Antibody edits against a glutathione S-transferase

The target, a glutathione S-transferase from Actinomycetes or possibly one domain of it: MTELLHLTEPGLWEAALAAGVYEGSTRGRTLAEEGFIHCSLPEQLEAVAALVYGDHPGPLVVLVIDTELVDVPIRYEAPAPGAPEYPHLYGPLPTSAVVEVRPWAAA

The starting antibody Fv: VH: QVQLVQSGAEVKKPGASVKVSCKAFGYTFTHSEIHWVRQAPGQGLEWVGWINNNTGYINYAQKFQGRVTMTRDTSISTAYMELSRLRSDDTAVYYCARAHDPEGFFDIWGQGTMVTVSS VL: DIQMTQSPSSVSASVGDRVTIACRASESVVKLLNWYQQRPGKAPQLLIYAASNLLSGVPSRFSGSGSGTDFTLTINSLQPEDFATYYCQQAKSSRSTFGGGTKLEIK

Backbone model:
């Protein structure tokens, strides 16, 4: 099955579990602000982590998302000419679509 | 061809308002943000704020809170910036620019709109 | 808000010289730092995004480096068309900010 990854802070994930949905996006931005949840393919995660979280002092987690369990539109969109496309979830992510939560370990 | 086309130059008196338009061509308008950046004559670039074209969410530089309103009309792929209670130091070229999260760089700029505020 | 300080404010150099422009952030922007060139009477144009990535079509004599708070733009072997003002811009905060600019004059 196709997996998408999302890097986030443990506290945001814990709040999402209590609410039943995850509504974060990139670091410091929410679904309501962006209109989508920014996700990564497995090969893209390290680059996003370095770009956005390279100076983050605390722990991070990776949400492993089963696209078959996602009930909102998924679009693959590039941020610039010649840049790779990233998966964007256009709506709240049900916590039940997250099949694994991994600790993030920088390479 | 991807481009942003802005409305024409404006001359205003102090105390008036101005509304600048920014029409997008050649890409899906709702998949991006529009940022507004101004430049007074002989000065540097000053960020004014942004609007998410999909959600309509806005964020303004603190300096402009209470005087600026950013809107968009998705049916015509157009963003707007309105600045009220104009004063002479609002004289500047106003640019719109496209951006994407998380990189937040401005890859496409409008041609600029000169707003002159004179007594 | 994150304040961006550029130095020098202006520089005069000859064709063929190497020029380095510095940009310092008041707090870490990780790698979310972009560089623009503005020729007289024109809108700014993106040169480098995410600290070090050249936009497609930008000459290889331009390079960027840095992370955290300290960033540099380097122009190797200056050309007459490089006469312009250069700006850095941080994109880490939802309230983006520009540096004050560096005017490059070519003799």
């Amino acid at each position: 099955m196709t997996e998408l990854l999302h890097l986030t802070e443990p506290g945001l994930w814990e709040a999402a579990l209590a609410a039943g949905v995850y509504e974060g996006s990139t670091r410091g931005r929410t679904l309501a602000e962006e209109g989508f949840i920014h996700c990564s393919l497995p090969e893209q995660l390290e680059a996003v982590a370095a770009l956005v979280y390279g100076d983050h002092p605390g722990p991070l987690v990776v949400l492993v998302i089963d696209t078959e369990l996602v009930d909102v539109p998924i679009r693959y969109e590039a941020p610039a000419p010649g840049a790779p496309e990233y998966p964007h979830l256009y709506g709240p992510l049900p916590t039940s679509a997250v099949v694994e939560v991994r600790p993030w370990a920088a390479a | 061809q991807v481009q942003l086309v802005q409305s024409g130059a404006e001359v205003k008196k102090p105390g008036a308002s101005v509304k600048v338009s920014c029409k997008a061509f050649g890409y899906t308008f709702t998949h991006s943000e529009i940022h507004w950046v101004r430049q007074a004559p002989g000065q540097g670039l000053e960020w004014v704020g942004w609007i998410n074209n999909n959600t309509g969410y806005i964020n303004y530089a603190q300096k402009f809170q209470g005087r600026v309103t950013m809107t968009r009309d998705t049916s015509i792929s157009t963003a707007y910036m309105e600045l009220s209670r104009l004063r002479s130091d609002d004289t500047a070229v106003y640019y719109c620019a496209r951006a994407h999260d998380p990189e937040g760089f401005f890859d496409i700029w409008g041609q600029g709109t000169m707003v002159t505020v004179s007594s | 808000d994150i304040q961006m300080t550029q130095s020098p404010s202006s520089v005069s150099a000859s064709v063929g010289d190497r020029v380095t422009i510095a940009c310092r952030a008041s707090e870490s922007v990780v790698k979310l730092l972009n560089w623009y060139q503005q020729r007289p009477g024109k809108a700014p144009q993106l040169l480098i995004y995410a600290a070090s990535n050249l936009l497609s079509g930008v000459p290889s004599r331009f390079s960027g480096s840095g992370s955290g708070t300290d960033f540099t733009l380097t122009i190797n072997s200056l050309q007459p068309e490089d006469f312009a003002t250069y700006y850095c811009q941080q994109a880490k905060s939802s309230r983006s900010t520009f540096g004050g600019g560096t005017k490059l004059e070519i003799k």

At the site, the heavy-chain loops face a largely polar patch of target T26, R29, E33, E34 and H38, and reach across to target R75, E77, P79 and A80. The light chain lies against target L51 and V52, both in a helix, and the loop residues G54 and D55 that follow. Numbering is sequential along each chain.

All structures and outcomes here come from computation, and none has been measured. Each mutant is built on and compared with the reference, the best design so far, which at first is the starting antibody.

1. Q: What does heavy-chain D101→S do in CDR-H3?
A: It is expected to help, and this mutant becomes the reference. Aspartate hydrogen-bonds to target T26 and forms a salt bridge with R29, but sits close to the equally negative E34. Serine instead hydrogen-bonds to target E34 and H38. Shedding bulk and charge repulsion probably outweighs the lost salt bridge.

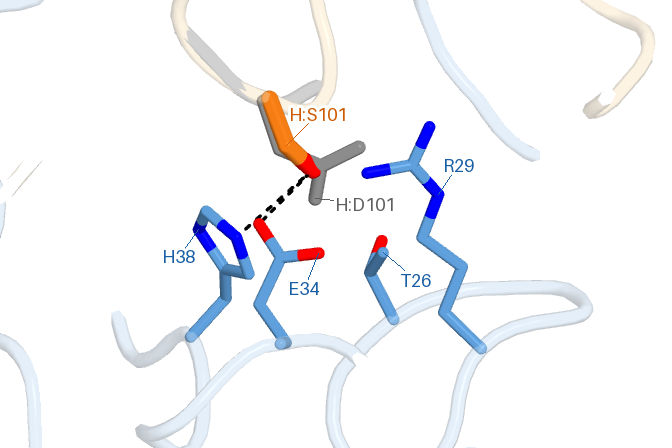
Heavy-chain D101→S, with the old side chain in gray, the new one in orange and target T26, R29, E34 and H38 in blue. Dashes in these pictures mark polar contacts in a single prediction; the text goes by what most predictions agree on, which may be fewer bonds.

2. Q: How does light-chain L32→K fare in CDR-L1?
A: This edit is expected to hurt, so leucine stays. Leucine rests against target L51, whereas the mutant cannot be placed reliably. A charged side chain is likely a poor partner for that hydrophobic surface.

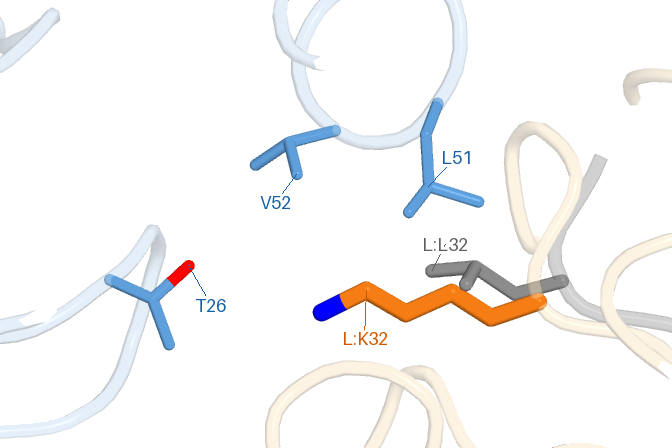
Light-chain L32→K beside target T26, L51 and V52.

3. Q: What about light-chain S28→D, in the same loop?
A: Little change is expected, and the reference stands. Serine hydrogen-bonds to target D55. Aspartate still touches that residue but trades the bond for a meeting of like charges. The contacts do not explain why this costs so little.

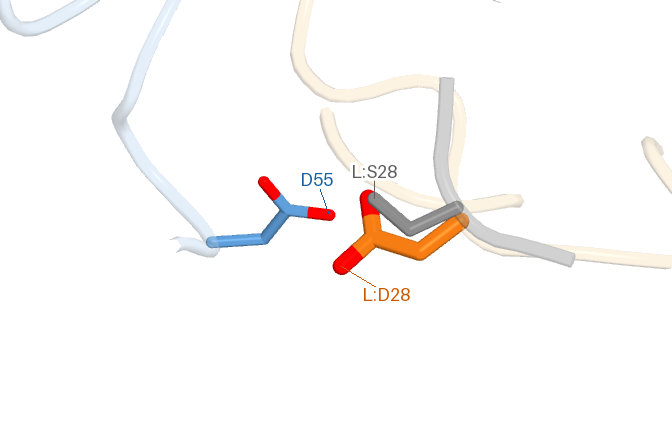
Light-chain S28→D next to target D55.

4. Q: What follows from heavy-chain E33→H + heavy-chain S101→Q + light-chain V30→K?
A: The combination is expected to hurt badly and is dropped. In the reference, heavy-chain E33 in CDR-H1 forms a salt bridge with target R29, heavy-chain S101 hydrogen-bonds to target E34 and H38, and light-chain V30 contacts target L51, G54 and D55. The mutant has no dependable pose. A lost charge pair, crowding or a lysine on a hydrophobic surface could each contribute.

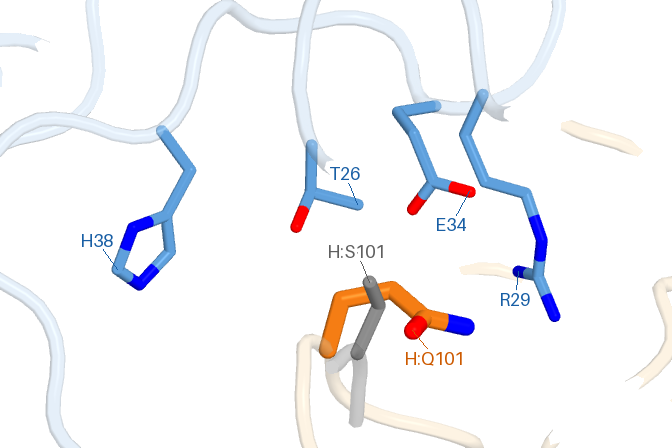
Heavy-chain S101→Q among target T26, R29, E34 and H38.

5. Q: And heavy-chain E33→L + heavy-chain E103→M + light-chain L55→F?
A: These edits are expected to hurt greatly, and none is kept. They replace the glutamate paired with target R29, a CDR-H3 glutamate lying against target L51 and P79, and a CDR-L2 leucine that grazes target A80. With the mutant's placement uncertain, the damage cannot be traced to any one of them.

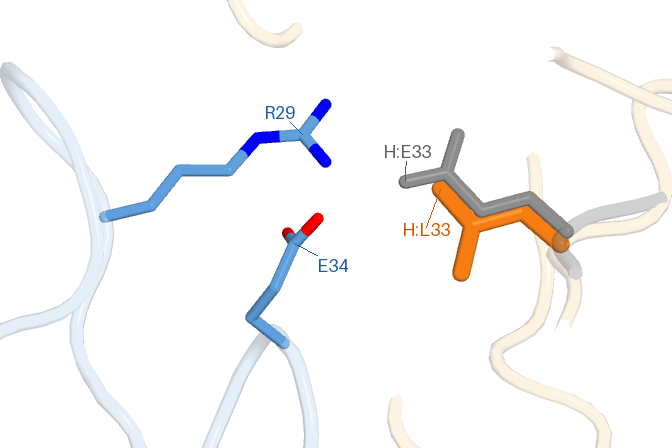
Heavy-chain E33→L, laid onto the earlier design's pose, with target R29 and E34.

6. Q: What is the effect of light-chain K31→L in CDR-L1?
A: Leucine is expected to help and is carried forward. Lysine only brushes target A50 and L51, while leucine settles against both. A nonpolar side chain seems the better match for this hydrophobic stretch of helix.

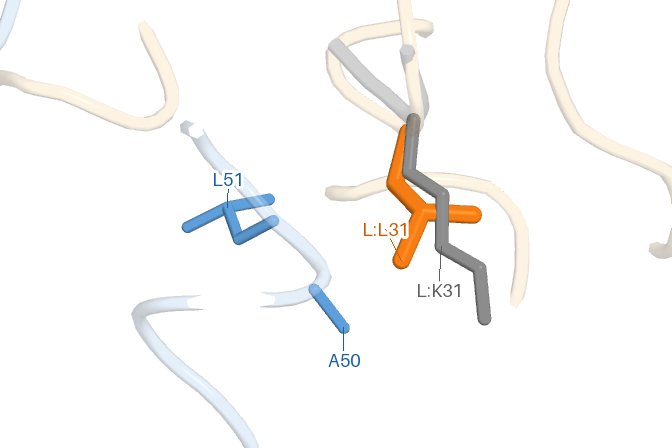
Light-chain K31→L beside target A50 and L51.

7. Q: What happens with heavy-chain S101→G?
A: Removing the side chain is expected to help, giving a new reference. Serine's hydrogen bonds to target E34 and H38 go, and glycine makes only glancing contact with E34 and F36. Nearby, heavy-chain W50 shifts from target R29 to E33, heavy-chain T55 moves its hydrogen bond from the backbone of target E33 to that of A32, and heavy-chain E33 loses its salt bridge. Glycine's small size or flexibility may let the loops seat better.

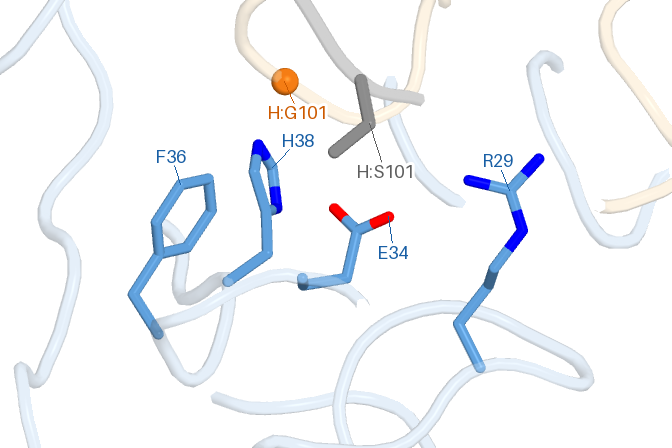
Heavy-chain S101→G with target R29, E34, F36 and H38.

8. Q: How does heavy-chain G101→H compare?
A: It is expected to hurt severely, so glycine remains. Histidine contacts target T26, R29 and E34, and hydrogen-bonds to R29 and, through its backbone, H38. Meanwhile heavy-chain H31 loses its packing against target R75 and Y90, as does heavy-chain W50 against target E33. Bulk here appears to gain local contacts at the expense of the wider fit.

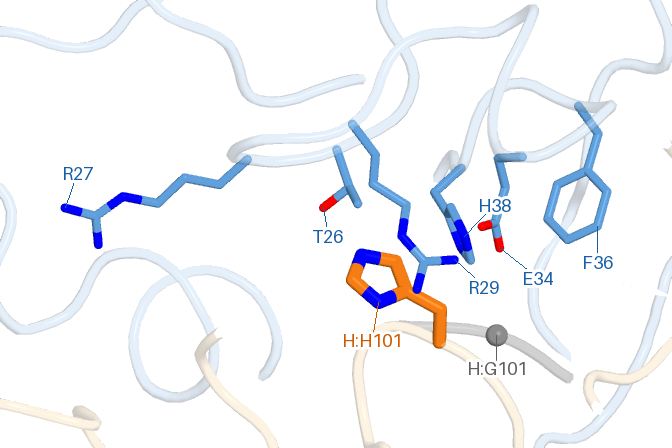
Heavy-chain G101→H among target T26, R29, E34, F36 and H38.

9. Q: What does light-chain V30→L do in CDR-L1?
A: This edit is expected to hurt a great deal and is discarded. Valine fits against target L51, V52 and G54, but no trustworthy pose emerges with leucine. Since both are hydrophobic, the extra length or different branching is the likely problem.

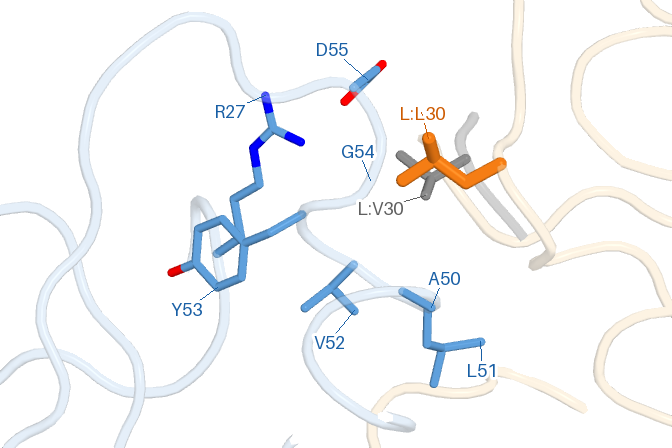
Light-chain V30→L along the target stretch from A50 to D55.

10. Q: What comes of heavy-chain H31→N + P102→I + F105→L?
A: Together they are expected to help greatly, and all enter the reference. In CDR-H1, asparagine keeps histidine's contact with target R75 and Y90 but not its hydrogen bond to E77. In CDR-H3, isoleucine retains proline's contact with target T26 and H38 and adds L51, while leucine covers target P79 and A80 as phenylalanine does. Light-chain Y49 also gains contact with target A83, and the backbone of light-chain K92 hydrogen-bonds to target R29. Added hydrophobic contact is a plausible reason, though no edit can be credited alone.

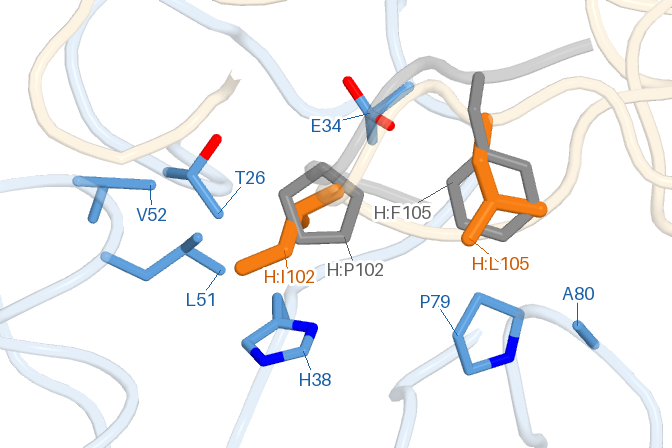
Heavy-chain P102→I + F105→L with target T26, H38, L51, P79 and A80.

11. Q: How does heavy-chain Y57→K fare in CDR-H2?
A: Lysine is expected to hurt, and tyrosine stays. The ring covers target A32 and E33, whereas lysine touches only E33, and light-chain K92 loses its backbone bond to target R29. A broad surface seems to matter more here than an opposite charge.

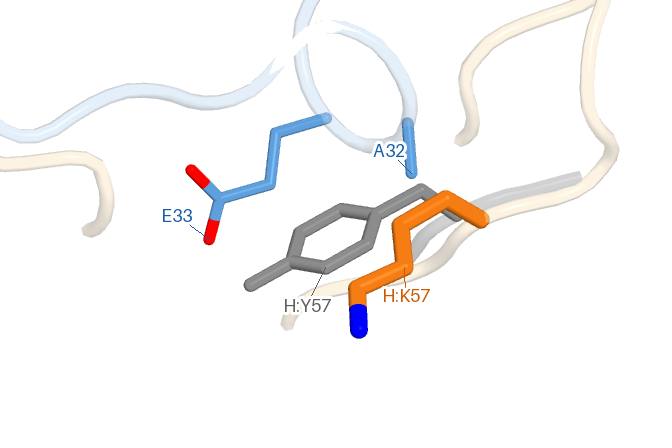
Heavy-chain Y57→K beside target A32 and E33.

12. Q: What about heavy-chain N54→Y, also in CDR-H2?
A: It is expected to make little difference and is not kept. Asparagine hardly reaches target G35 and Y90, and tyrosine lies against both. However, heavy-chain N31 loses contact with target Y90, and heavy-chain T55 and Y57 no longer rest against target A32. The gains and losses may cancel.

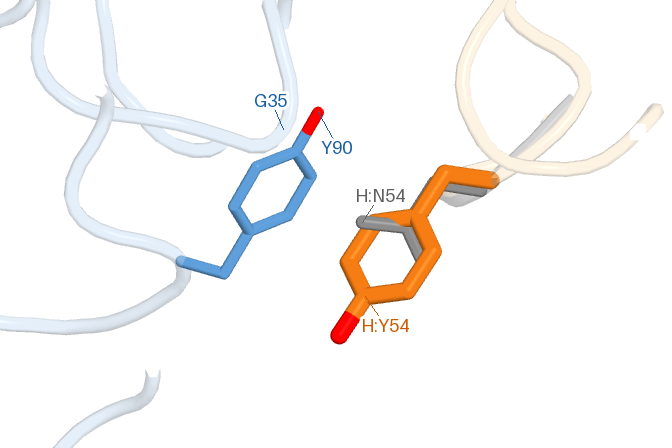
Heavy-chain N54→Y near target G35 and Y90.

13. Q: What happens with heavy-chain Y57→W?
A: The swap is expected neither to help nor to hurt, so the reference is unchanged. Tryptophan covers target A32 and E33 just as tyrosine does. Read alongside the lysine mutant, this suggests that either aromatic ring supplies the surface needed.

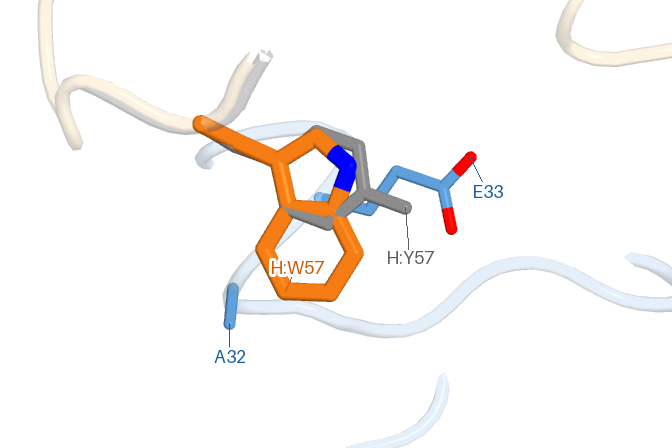
Heavy-chain Y57→W beside target A32 and E33.

14. Q: What is the effect of light-chain Y49→A, in the framework?
A: Alanine is expected to hurt and is set aside. Tyrosine leans on target A83, while alanine makes no lasting target contact. Heavy-chain D107 gains target P81, but heavy-chain N31, Y57 and L105 lose target Y90, A32 and A80, respectively. The ring may steady the interface well beyond its own contact.

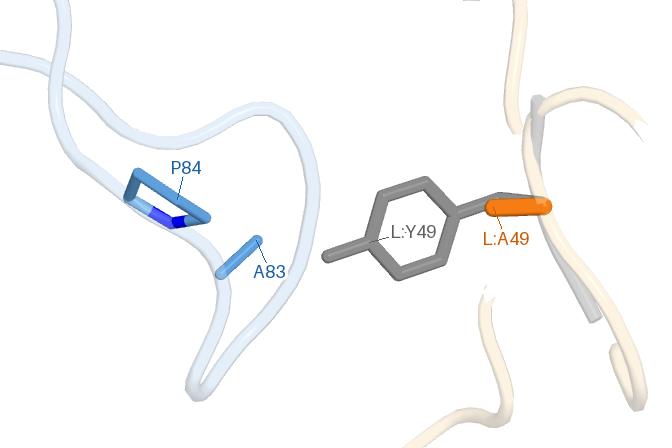
Light-chain Y49→A with target A83 and P84.

15. Q: What follows from heavy-chain W50→H + G101→L + I102→L?
A: This set is expected to hurt badly, and the reference holds. In CDR-H2, histidine loses tryptophan's contact with target E33. Heavy-chain L101 presses against target E34 and F36, which glycine only skims, and heavy-chain L102 keeps isoleucine's partners. Heavy-chain T55 moves its hydrogen bond from target A32 back to E33. Crowding at heavy-chain 101 would fit the earlier mutants, but the other edits may share the cost.

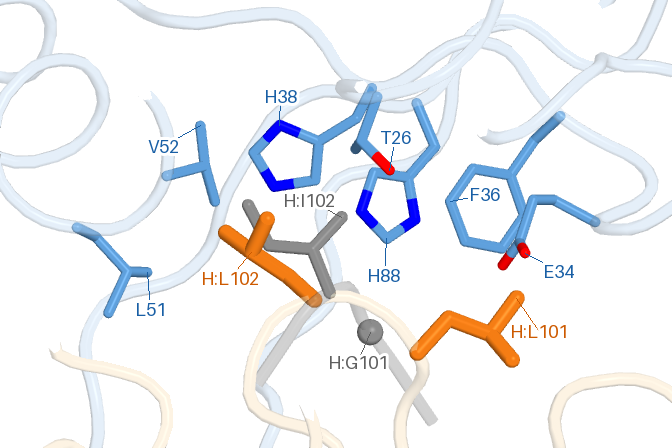
Heavy-chain G101→L + I102→L among target T26, E34, F36, H38 and L51.

16. Q: And heavy-chain N31→K + light-chain L32→I + light-chain S93→T?
A: The edits are expected to hurt and are not carried forward. Lysine brings a positive charge close to target R75 and loses Y90. Isoleucine keeps target L51 but loses V52, while threonine in CDR-L3 preserves serine's backbone hydrogen bond to target R29. Repulsion and reduced packing are both plausible causes.

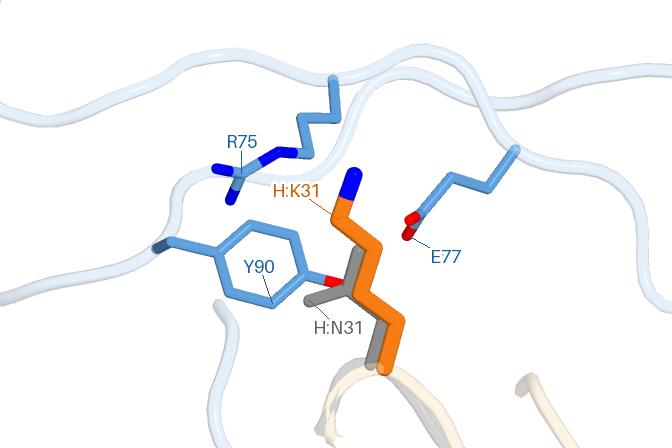
Heavy-chain N31→K near target R75, E77 and Y90.

17. Q: How does heavy-chain Y57→K + H100→I + G101→Y compare?
A: It is expected to hurt severely and is dropped. In the reference, heavy-chain H100 in CDR-H3 hydrogen-bonds to target E77 and lies against E77 and H88. An isoleucine side chain cannot make that bond, tyrosine adds bulk in place of glycine, and the lysine edit is already unfavorable alone. Their shares remain unclear, and the mutant has no reliable pose to inspect.

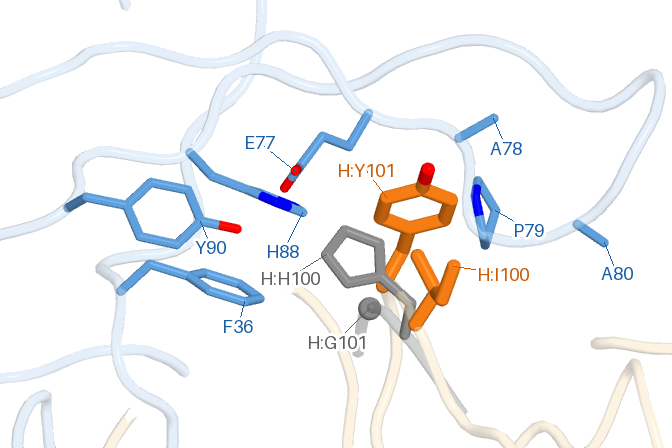
Heavy-chain H100→I + G101→Y with target F36, E77, P79, H88 and Y90.

18. Q: What comes of heavy-chain I102→S + heavy-chain E103→N + light-chain V30→M?
A: Together they are expected to hurt greatly, leaving the reference in place. Serine swaps isoleucine's packing for contact with target R29 and hydrogen bonds to E34 and H38. Asparagine keeps only target P79, and methionine shifts toward target Y53 and D55. Every edited position loses target L51, which suggests that the new polar contacts cannot make up for that hydrophobic packing.

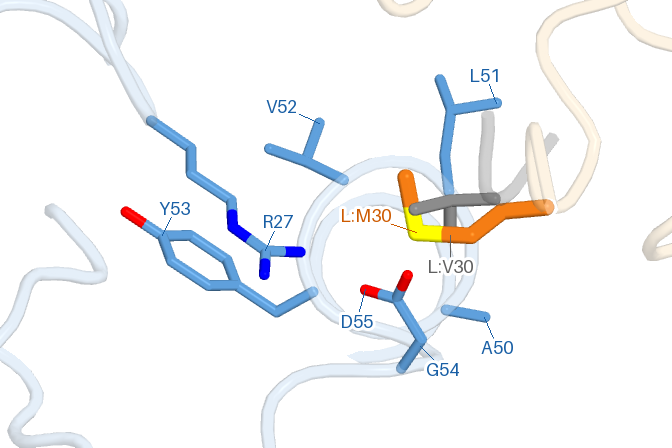
Light-chain V30→M along the target stretch from A50 to D55.

The best design overall is mutant 10: VH: QVQLVQSGAEVKKPGASVKVSCKAFGYTFTNSEIHWVRQAPGQGLEWVGWINNNTGYINYAQKFQGRVTMTRDTSISTAYMELSRLRSDDTAVYYCARAHGIEGLFDIWGQGTMVTVSS VL: DIQMTQSPSSVSASVGDRVTIACRASESVVLLLNWYQQRPGKAPQLLIYAASNLLSGVPSRFSGSGSGTDFTLTINSLQPEDFATYYCQQAKSSRSTFGGGTKLEIK

It carries heavy-chain H31→N + D101→G + P102→I + F105→L and light-chain K31→L. Relative to the start, these edits are expected to help greatly, and the interface is modelled with confidence.

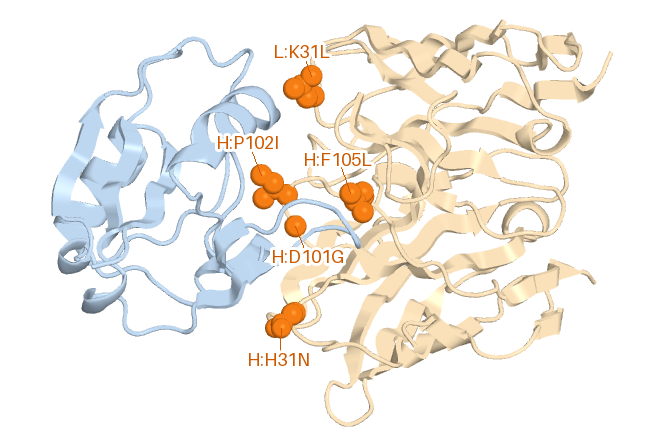
The whole final complex, with the target in pale blue, the antibody in pale orange and the side chains that differ from the start as orange spheres.

What does this target want from a binder? The predictions favor close, mostly nonpolar packing around target L51, supplied by light-chain V30, L31 and L32 and heavy-chain I102, with heavy-chain E103 alongside. Shape matters as well as chemistry: avoid lysine at light-chain 31 and 32, and lengthening light-chain V30 even to leucine.

Near target E34, they favor the smallest residue at heavy-chain 101, with glycine ahead of serine and serine ahead of aspartate. Histidine there is strongly disfavored despite its added contacts, as is every combination carrying glutamine, leucine or tyrosine at that position.

They also favor an aromatic ring at heavy-chain 57 over target A32 and E33, and tyrosine at light-chain 49 against target A83. With less certainty, because these positions change only in combinations, they support keeping heavy-chain E33 and W50, a neutral heavy-chain N31 beside target R75, a hydrogen-bonding heavy-chain H100 at target E77, and a hydrophobic heavy-chain L105 on target P79 and A80. Throughout, the predictions favor preserving this broad fit over adding local contacts that disturb it.